Client: How does a nanobody grip a site where acidic side chains, a strand's polar backbone and a proline-containing loop lie close together? Polar groups give up water on binding and need something in return. The target is a eukaryotic BolA-like protein.

Target sequence: MGVTKEGVEETLKAKLTPTHLVVIDTSGGCGASFDIEIASSNFEGKRLLERHRLVNAALAEELKDIHALSIRKALTPKQWEEQHPAPENLATA

Starting nanobody: EVQLVESGGGVVQPGGSLRLSCAASGFTLSDYYMHWVRQAPGKGPEWVSSIRRYTYRTLYADSVKGRFTISRDNSKNTLYLQMNSLRPEDTALYYCARTQFAYRSWSEYLWNLDYSSQGTLVTVSS

A model of the two together, with the target as the first chain:
């Protein structure tokens, strides 16, 4: 197994200090593709393309070994709270 | 060192009021998501109220909405829960807690509380 979901999470936490982060391996656990949702204050004042560049730069080593990266959300923490005004009552397993 | 110390619990009759306090040390309250959580005897923890870290919006569980008010005093680094119109089903151990991350569900918050206080008992009985 090359790149792991956990490795991507650790790198993004270390380099972008997010307040919300979801990483999904979309290749069935093979580490070939990932979807990302991230909220970080490092995105303040930056347009969407610049935010995507920050994520790609943070993952420069991982990107050598992954086929696809989809950044579904790249939000400031305030934008994230505005889009998610209240937590959901979801059952857990 | 991070500490959260709560006070203000006690015994009160139905319809009464109590104000809980949670004094924070070792960190600044406004740098975190802050929560009140309760645990009734024989039950699992239940989220009660929160203040958002960036928008400052106050949030309440449906069971307490309109009766409880969360607030904070940044000059005293203290979180409060004003509890009015208390009912016997509000009987529980109440504690404050913080998270650094925001989550989409309350189960995720409860699994990821960074620090919490030891709790203060609130008993509502006639």
């Amino acid at each position: 197994m090359g790149v792991t979901k956990e490795g991507v999470e650790e790198t993004l936490k270390a380099k972008l200090t997010p307040t919300h982060l979801v990483v999904i391996d979309t290749s069935g656990g093979c580490g070939a593709s990932f979807d990302i949702e991230i909220a970080s204050s490092n995105f303040e004042g930056k347009r969407l393309l610049e935010r995507h560049r920050l994520v790609n730069a943070a993952l420069a080593e991982e990107l050598k070994d992954i086929h696809a990266l989809s950044i579904r959300k790249a939000l400031t923490p305030k934008q994230w709270e505005e889009q998610h005004p209240a937590p959901e009552n979801l059952a857990t397993a | 060192e991070v500490q959260l110390v709560e006070s203000g619990g006690g015994v009160v009759q139905p319809g009464g009021s109590l104000r809980l306090s949670c004094a924070a040390s070792g960190f600044t309250l406004s740098d975190y998501y802050m929560h009140w959580v309760r645990q009734a005897p024989g039950k699992g923890p239940e989220w009660v109220s929160s203040i958002r870290r960036y928008t400052y919006r106050t949030l309440y569980a449906d069971s307490v909405k309109g009766r409880f008010t969360i607030s904070r005093d940044n000059s005293k680094n203290t979180l409060y829960l004003q509890m009015n119109s208390l009912r016997p089903e509000d009987t529980a151990l109440y504690y404050c807690a913080r998270t650094q991350f925001a989550y989409r569900s309350w189960s995720e918050y409860l699994w990821n509380l960074d620090y919490s206080s030891q709790g203060t008992l609130v008993t509502v009985s006639s």

Consultant: We can compare variants, each against the best design so far, the incumbent. All structures and binding outcomes here are computed, and none is measured. Numbering runs sequentially along each chain and follows no antibody scheme.

Client: What do Y33H, T55I and F101I do together?

Consultant: They give a far poorer predicted binder. In the starting design, binder Y33 and T55 hydrogen-bond to target E81, while binder F101 rests against target K13, P18 and T19. Isoleucine lacks threonine's hydroxyl and histidine reaches less far than tyrosine, so that glutamate may lose partners. The variant has no reliable pose to confirm this.

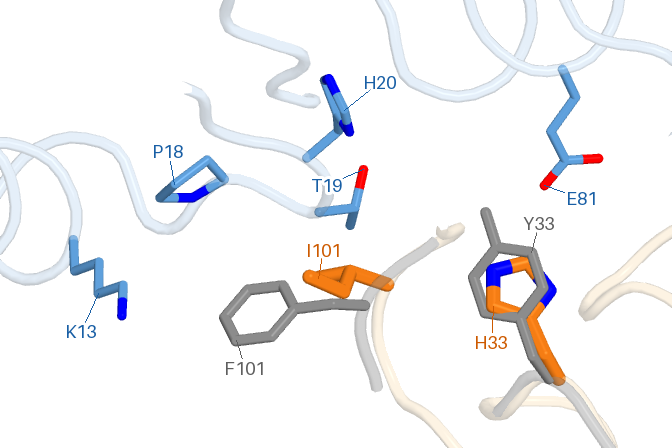
F101I and Y33H overlaid on the starting pose near target K13, P18, T19 and E81, with old side chains gray, new ones orange and target residues blue. In every panel, a dashed line is a polar contact in that particular model; the text follows the consensus of the predictions, so the two can differ.

Client: And R52L, W106H and W111R?

Consultant: This variant outperforms the start by a wide margin in silico and becomes the incumbent. Binder L52 still touches target E81, though arginine's hydrogen bonds to the target backbone are gone. Binder H106 keeps the main-chain bond with target E88, adds a hydrogen bond to the P87 backbone and nestles against P87 through N89. Binder W47 also gains contact with that proline, while R111 makes no lasting contact. A closer fit to the loop is plausible, but no mutation is isolated.

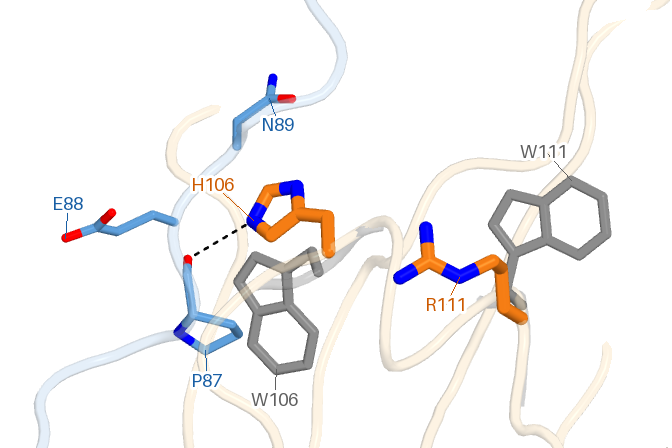
W106H and W111R, shown with target P87, E88 and N89.

Client: What about Y54N, R104F and H106M?

Consultant: It underperforms badly in silico, with no dependable pose. In the incumbent, binder Y54 lies against the target helix at P77, K78 and E81, and binder R104 forms a salt bridge with target E37. The mutations remove the tyrosine ring, that positive charge and histidine's polar side chain all at once.

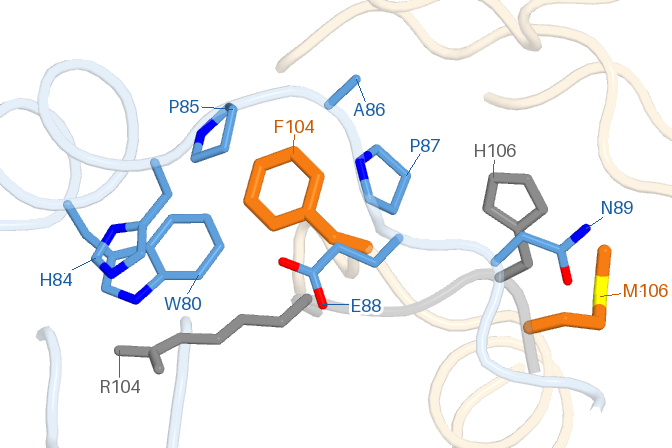
R104F and H106M overlaid on the incumbent's pose near target W80, H84, P87 and E88.

Client: How do L59Y and A102Q fare?

Consultant: The pair makes a poorer predicted binder. Binder Y59 reaches target P87 as well as A86. Binder Q102 keeps the main-chain bond with target T19 and touches E81, but loses alanine's backbone bond to H20 and its contact with W80. Binder F101 also leaves target K13 and P18, suggesting that the longer side chain unsettles the binder's loop.

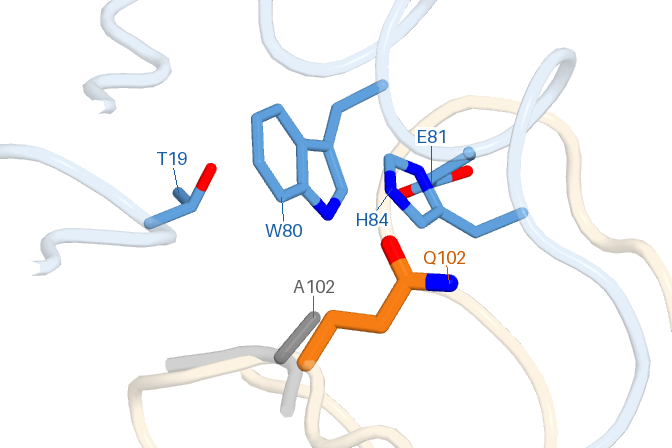
A102Q beside target T19, W80, E81 and H84.

Client: Suppose we take F101Y, R104S and H106L.

Consultant: Predicted binding is much poorer, and the placement is uncertain. Serine cannot replace binder R104's salt bridge and is probably too short to lie along target W80 and H84. Leucine offers the target loop no side-chain hydrogen bond.

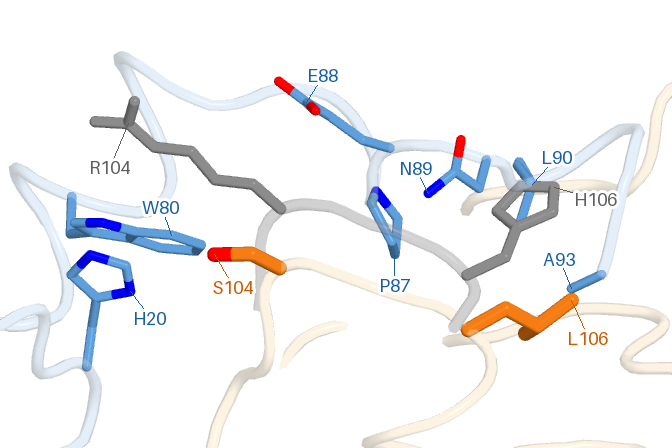
R104S and H106L with target H20, W80 and P87 through L90.

Client: What happens with R53E, L59F and R104H?

Consultant: The variant falls far behind in silico and has no trustworthy pose. Binder R53 only grazes target T19 and E81, but a glutamate there might repel the latter. Phenylalanine adds bulk beside target A86, and histidine, shorter than arginine and mostly neutral, is an unlikely partner for target E37.

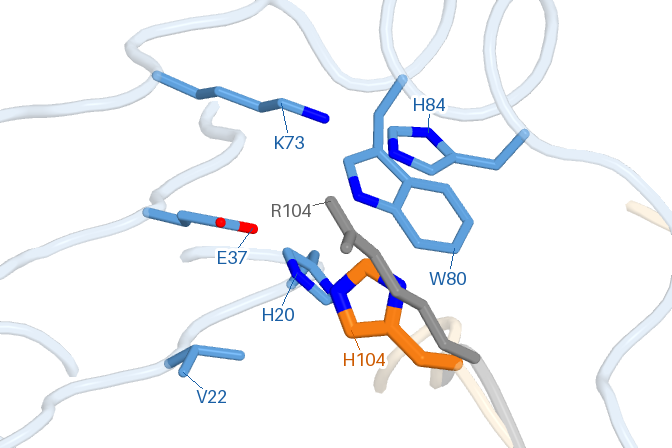
R104H overlaid on the incumbent's pose near target E37, K73, W80 and H84.

Client: And Y33H, Q100S and A102T?

Consultant: A much poorer predicted binder results, with its geometry unresolved. Binder Q100 has little contact to lose. Histidine may miss Y33's hydrogen bond to target E81, and branched threonine may crowd the spot where the binder's backbone pairs with target T19.

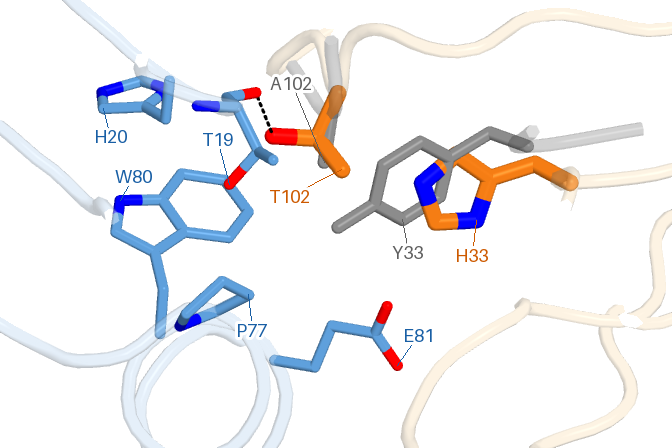
A102T and Y33H near target T19, H20, W80 and E81.

Client: How about Y54Q with R57Y?

Consultant: That combination strongly underperforms in silico and cannot be placed with confidence. Binder R57 merely brushes the target, whereas Y54 fits against target T19 and the helix. Losing that broad ring is the likelier cause, though the two mutations are not separated.

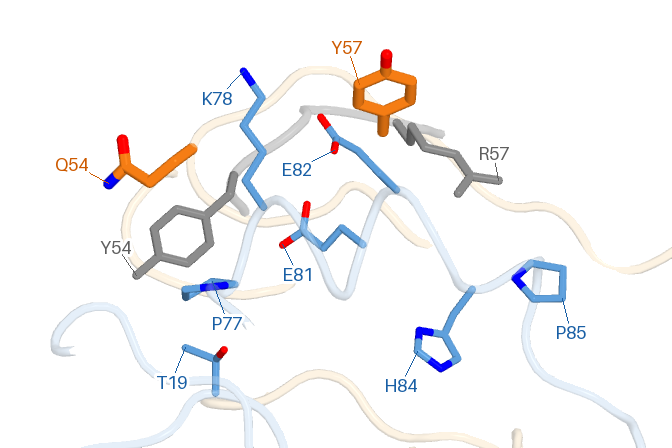
Y54Q and R57Y overlaid on the incumbent's pose near target T19, P77, K78, E81 and P85.

Client: What do Y56L, F101L and S105R give?

Consultant: A better predicted binder, so all three carry forward. Binder R105 trades serine's contact with target L90 for a salt bridge to E88. Binder L101 stays against target T19 and H20 while releasing K13 and P18, so an aromatic ring seems unnecessary there. Binder position 56 remains peripheral. The charge pair may help, but it cannot take sole credit.

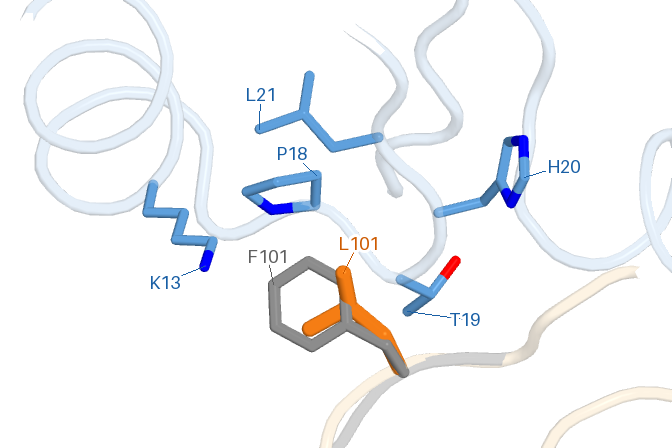
F101L beside target K13 and P18 through L21.

Client: From there, L52K, Y54K and A102S?

Consultant: In silico, it does far worse than the incumbent. Binder L52 and Y54 both lie against target E81, so lysines might look complementary, yet no convincing pose emerges. Flexible charged chains may be poor substitutes for that packing, and serine adds polarity beside target W80.

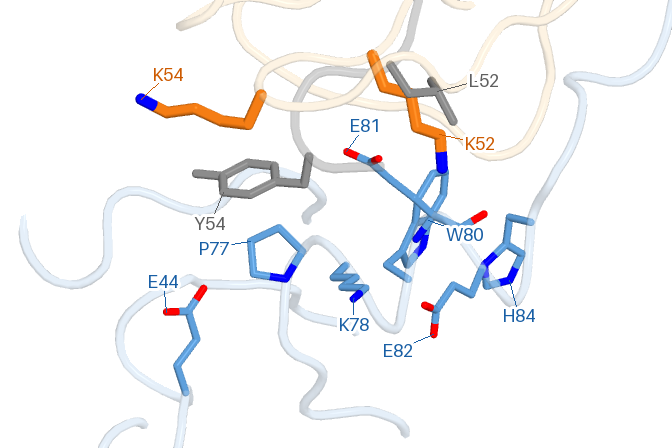
Y54K and L52K overlaid on the incumbent's pose near target P77, K78, W80 and E81.

Client: What about R57Q and R105S?

Consultant: This variant outperforms the incumbent in silico and replaces it. Binder Q57 gives up arginine's contact with target P85 and only skims E81. Restoring binder S105 removes the salt bridge to target E88. The contacts do not explain the gain, but they show that this bridge is dispensable in the model.

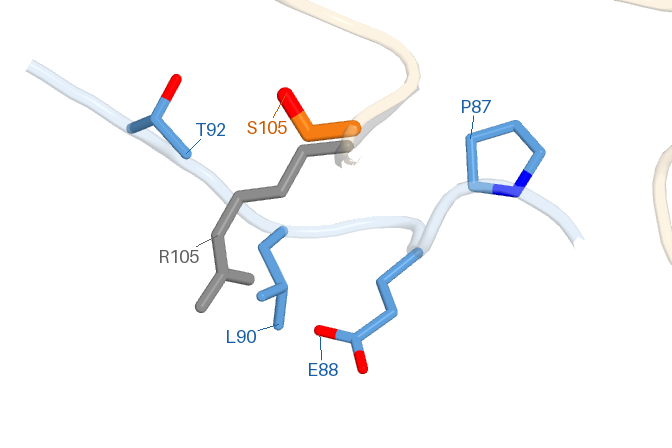
R105S near target P87, E88, L90 and T92.

Client: And L52N, Y54N and R104H?

Consultant: It is a far poorer predicted binder, lacking a credible pose. Small polar asparagines replace the binder's leucine and tyrosine against the target helix, and histidine probably cannot sustain the salt bridge to target E37.

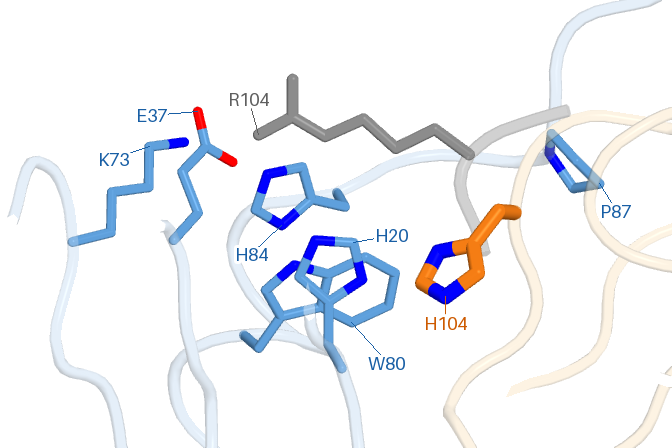
R104H overlaid on the incumbent's pose near target H20, E37, K73 and H84.

Client: How do T55K, S105P and H106Y compare?

Consultant: They underperform heavily in silico, leaving the pose in doubt. Lysine removes the binder's T55 hydroxyl beside target E81. Proline restricts the backbone right next to binder H106's pairing with target E88, and tyrosine may be too bulky for histidine's place. Any of these could matter.

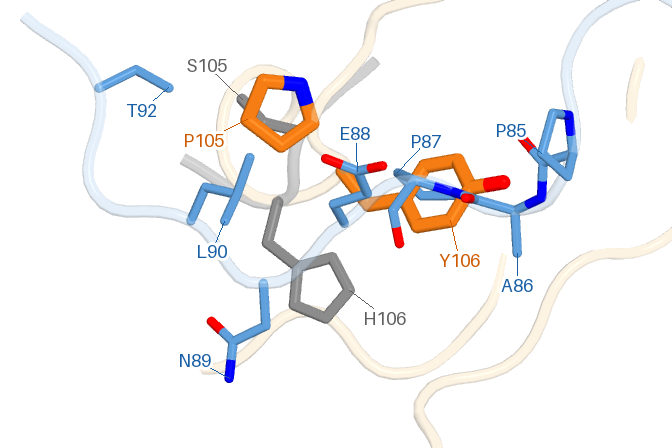
H106Y and S105P overlaid on the incumbent's pose along target P85 through L90.

Client: What follows from A102L and R104M?

Consultant: Much poorer predicted binding. Binder L102 keeps the backbone bond with target T19 but loses H20 and W80. Binder M104 loses the salt bridge to target E37 and the hydrogen bonds to H84 and E88. The nanobody shifts, bringing its W47 and L102 against target L90, while its H106 loses the backbone pairing with target E88. The new hydrophobic contacts apparently fail to repay the lost polar ones.

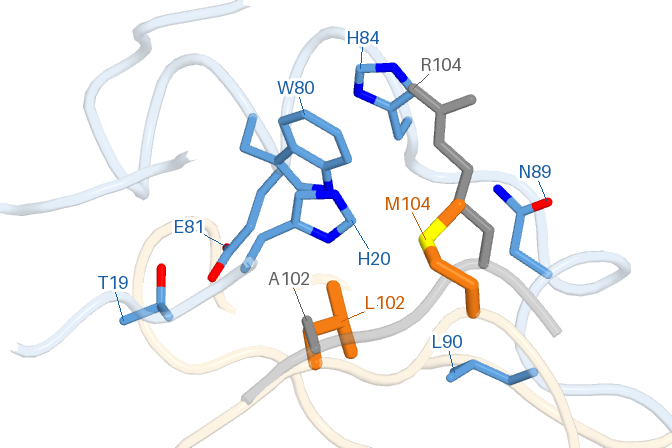
R104M and A102L with target T19, W80, H84, N89 and L90.

Client: And Y54L with S105G?

Consultant: The incumbent far outperforms it in silico, and the variant's pose is unreliable. Leucine is hydrophobic but may not match binder Y54's flat ring against the target helix. Binder S105 has little direct contact, though glycine could loosen its loop.

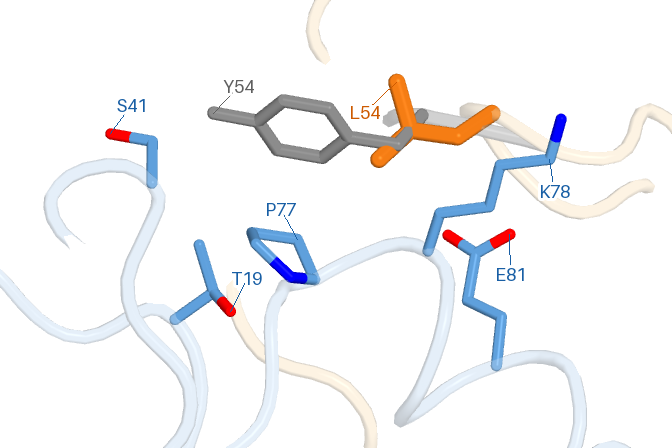
Y54L near target T19, P77, K78 and E81.

Client: What about Q57R, A102Y and R104S?

Consultant: This is a much poorer predicted binder, with no settled placement. Earlier incumbents accommodate binder R57, so suspicion falls on the large ring replacing alanine beside target W80 and on the missing charge opposite target E37.

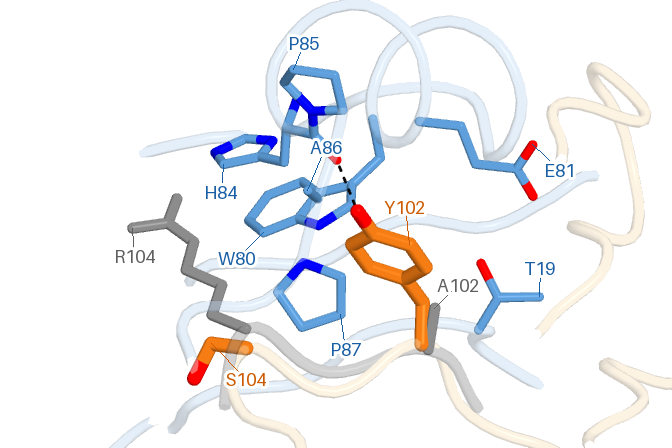
A102Y and R104S near target T19, W80, E81 and H84.

Client: Suppose A102Y comes with S105G and H106L instead.

Consultant: It also underperforms severely in silico, without a clear pose. Retaining binder R104 is therefore not enough. Tyrosine may obstruct the backbone's approach to target T19, while leucine cannot make histidine's hydrogen bond to target P87.

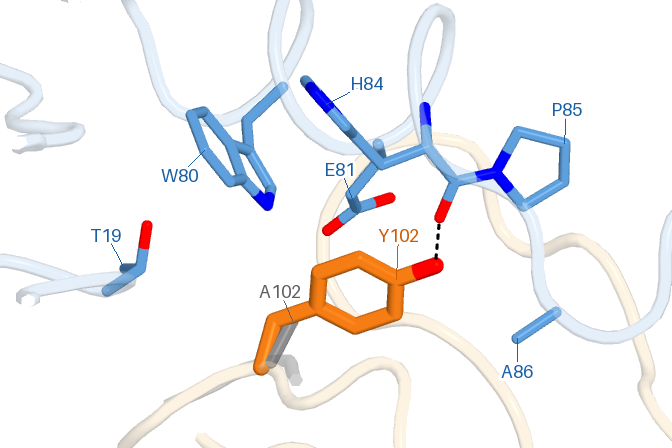
A102Y beside target T19, W80 and H84 through A86.

Client: And A102Y, R104S and H106P?

Consultant: Predicted binding is again far poorer, and the arrangement uncertain. Besides the added bulk and lost charge, proline has no backbone NH, which could disrupt the main-chain pairing between binder position 106 and target E88.

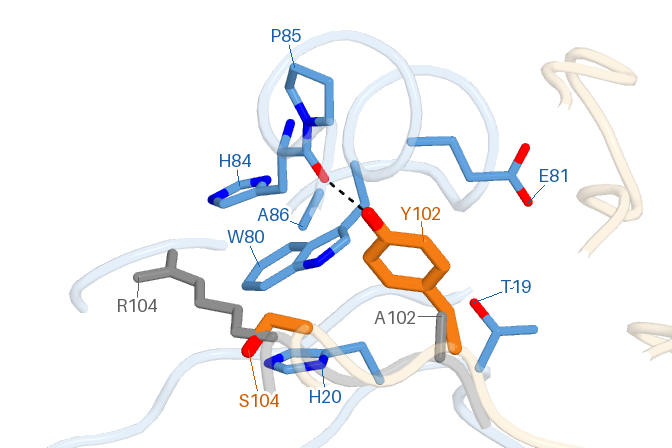
A102Y and R104S with target T19, H20, W80 and H84.

Client: What do L52F, Y109D and R111A do?

Consultant: They make a far poorer predicted binder. Binder F52 reaches target W80 as well as E81, but the nanobody moves. Binder D109 lacks tyrosine's contact with target P87, binder W47 also leaves that proline, and binder R104 loses its backbone bond with target E88. Binder position 111 has no stable contact either way. Extra bulk at 52 or the missing ring at 109 could drive the shift.

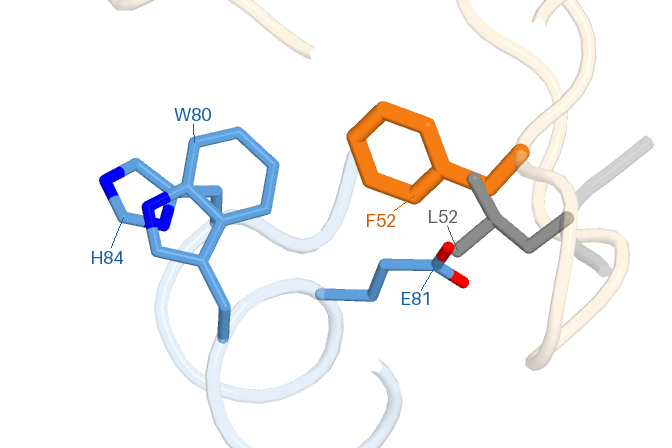
L52F beside target W80, E81 and H84.

Client: Which design ranks highest overall?

Consultant: The incumbent carrying R52L, Y56L, R57Q, F101L, W106H and W111R. It is a far better predicted binder than the start, with a confidently modelled interface.

Its sequence: EVQLVESGGGVVQPGGSLRLSCAASGFTLSDYYMHWVRQAPGKGPEWVSSILRYTLQTLYADSVKGRFTISRDNSKNTLYLQMNSLRPEDTALYYCARTQLAYRSHSEYLRNLDYSSQGTLVTVSS

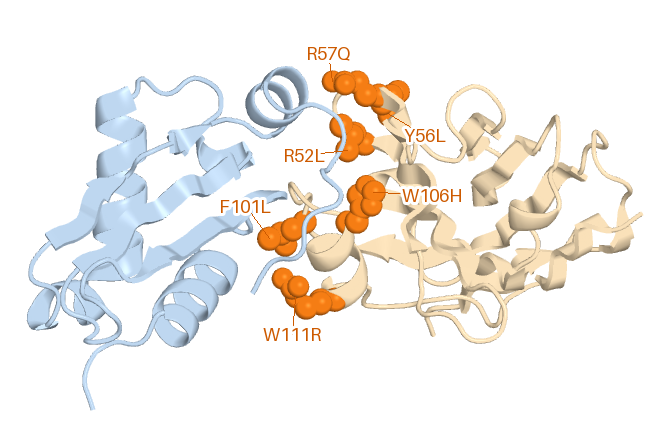
The whole final complex, with the target pale blue, the binder pale orange and side chains that differ from the start as orange spheres.

Client: So what does this target want from a binder?

Consultant: At the target helix, the predictions favor surrounding E81 with neutral hydrogen-bond partners and close packing: hydroxyls from binder Y33 and T55, a leucine at 52 and a tyrosine ring at 54. Along the target strand, they favor a hydrophobic residue such as binder L101 and a small alanine at 102, whose backbone pairs with target T19. Binder R104 supplies a long, positive side chain for target E37 and H84. At the target loop, binder R104 and the compact, polar H106 pair their backbones with target E88, while the rings of binder W47 and Y109 meet target P87.

The predictions disfavor variants that enlarge binder A102, replace R104, remove the Y54 ring or exchange H106, although these mutations always come with others, so their individual costs are inferred. Extra positive charge near the target's glutamates is no dependable gain, and the favored design keeps its backbone hydrogen bonds and snug packing with neutral residues at binder positions 57 and 105.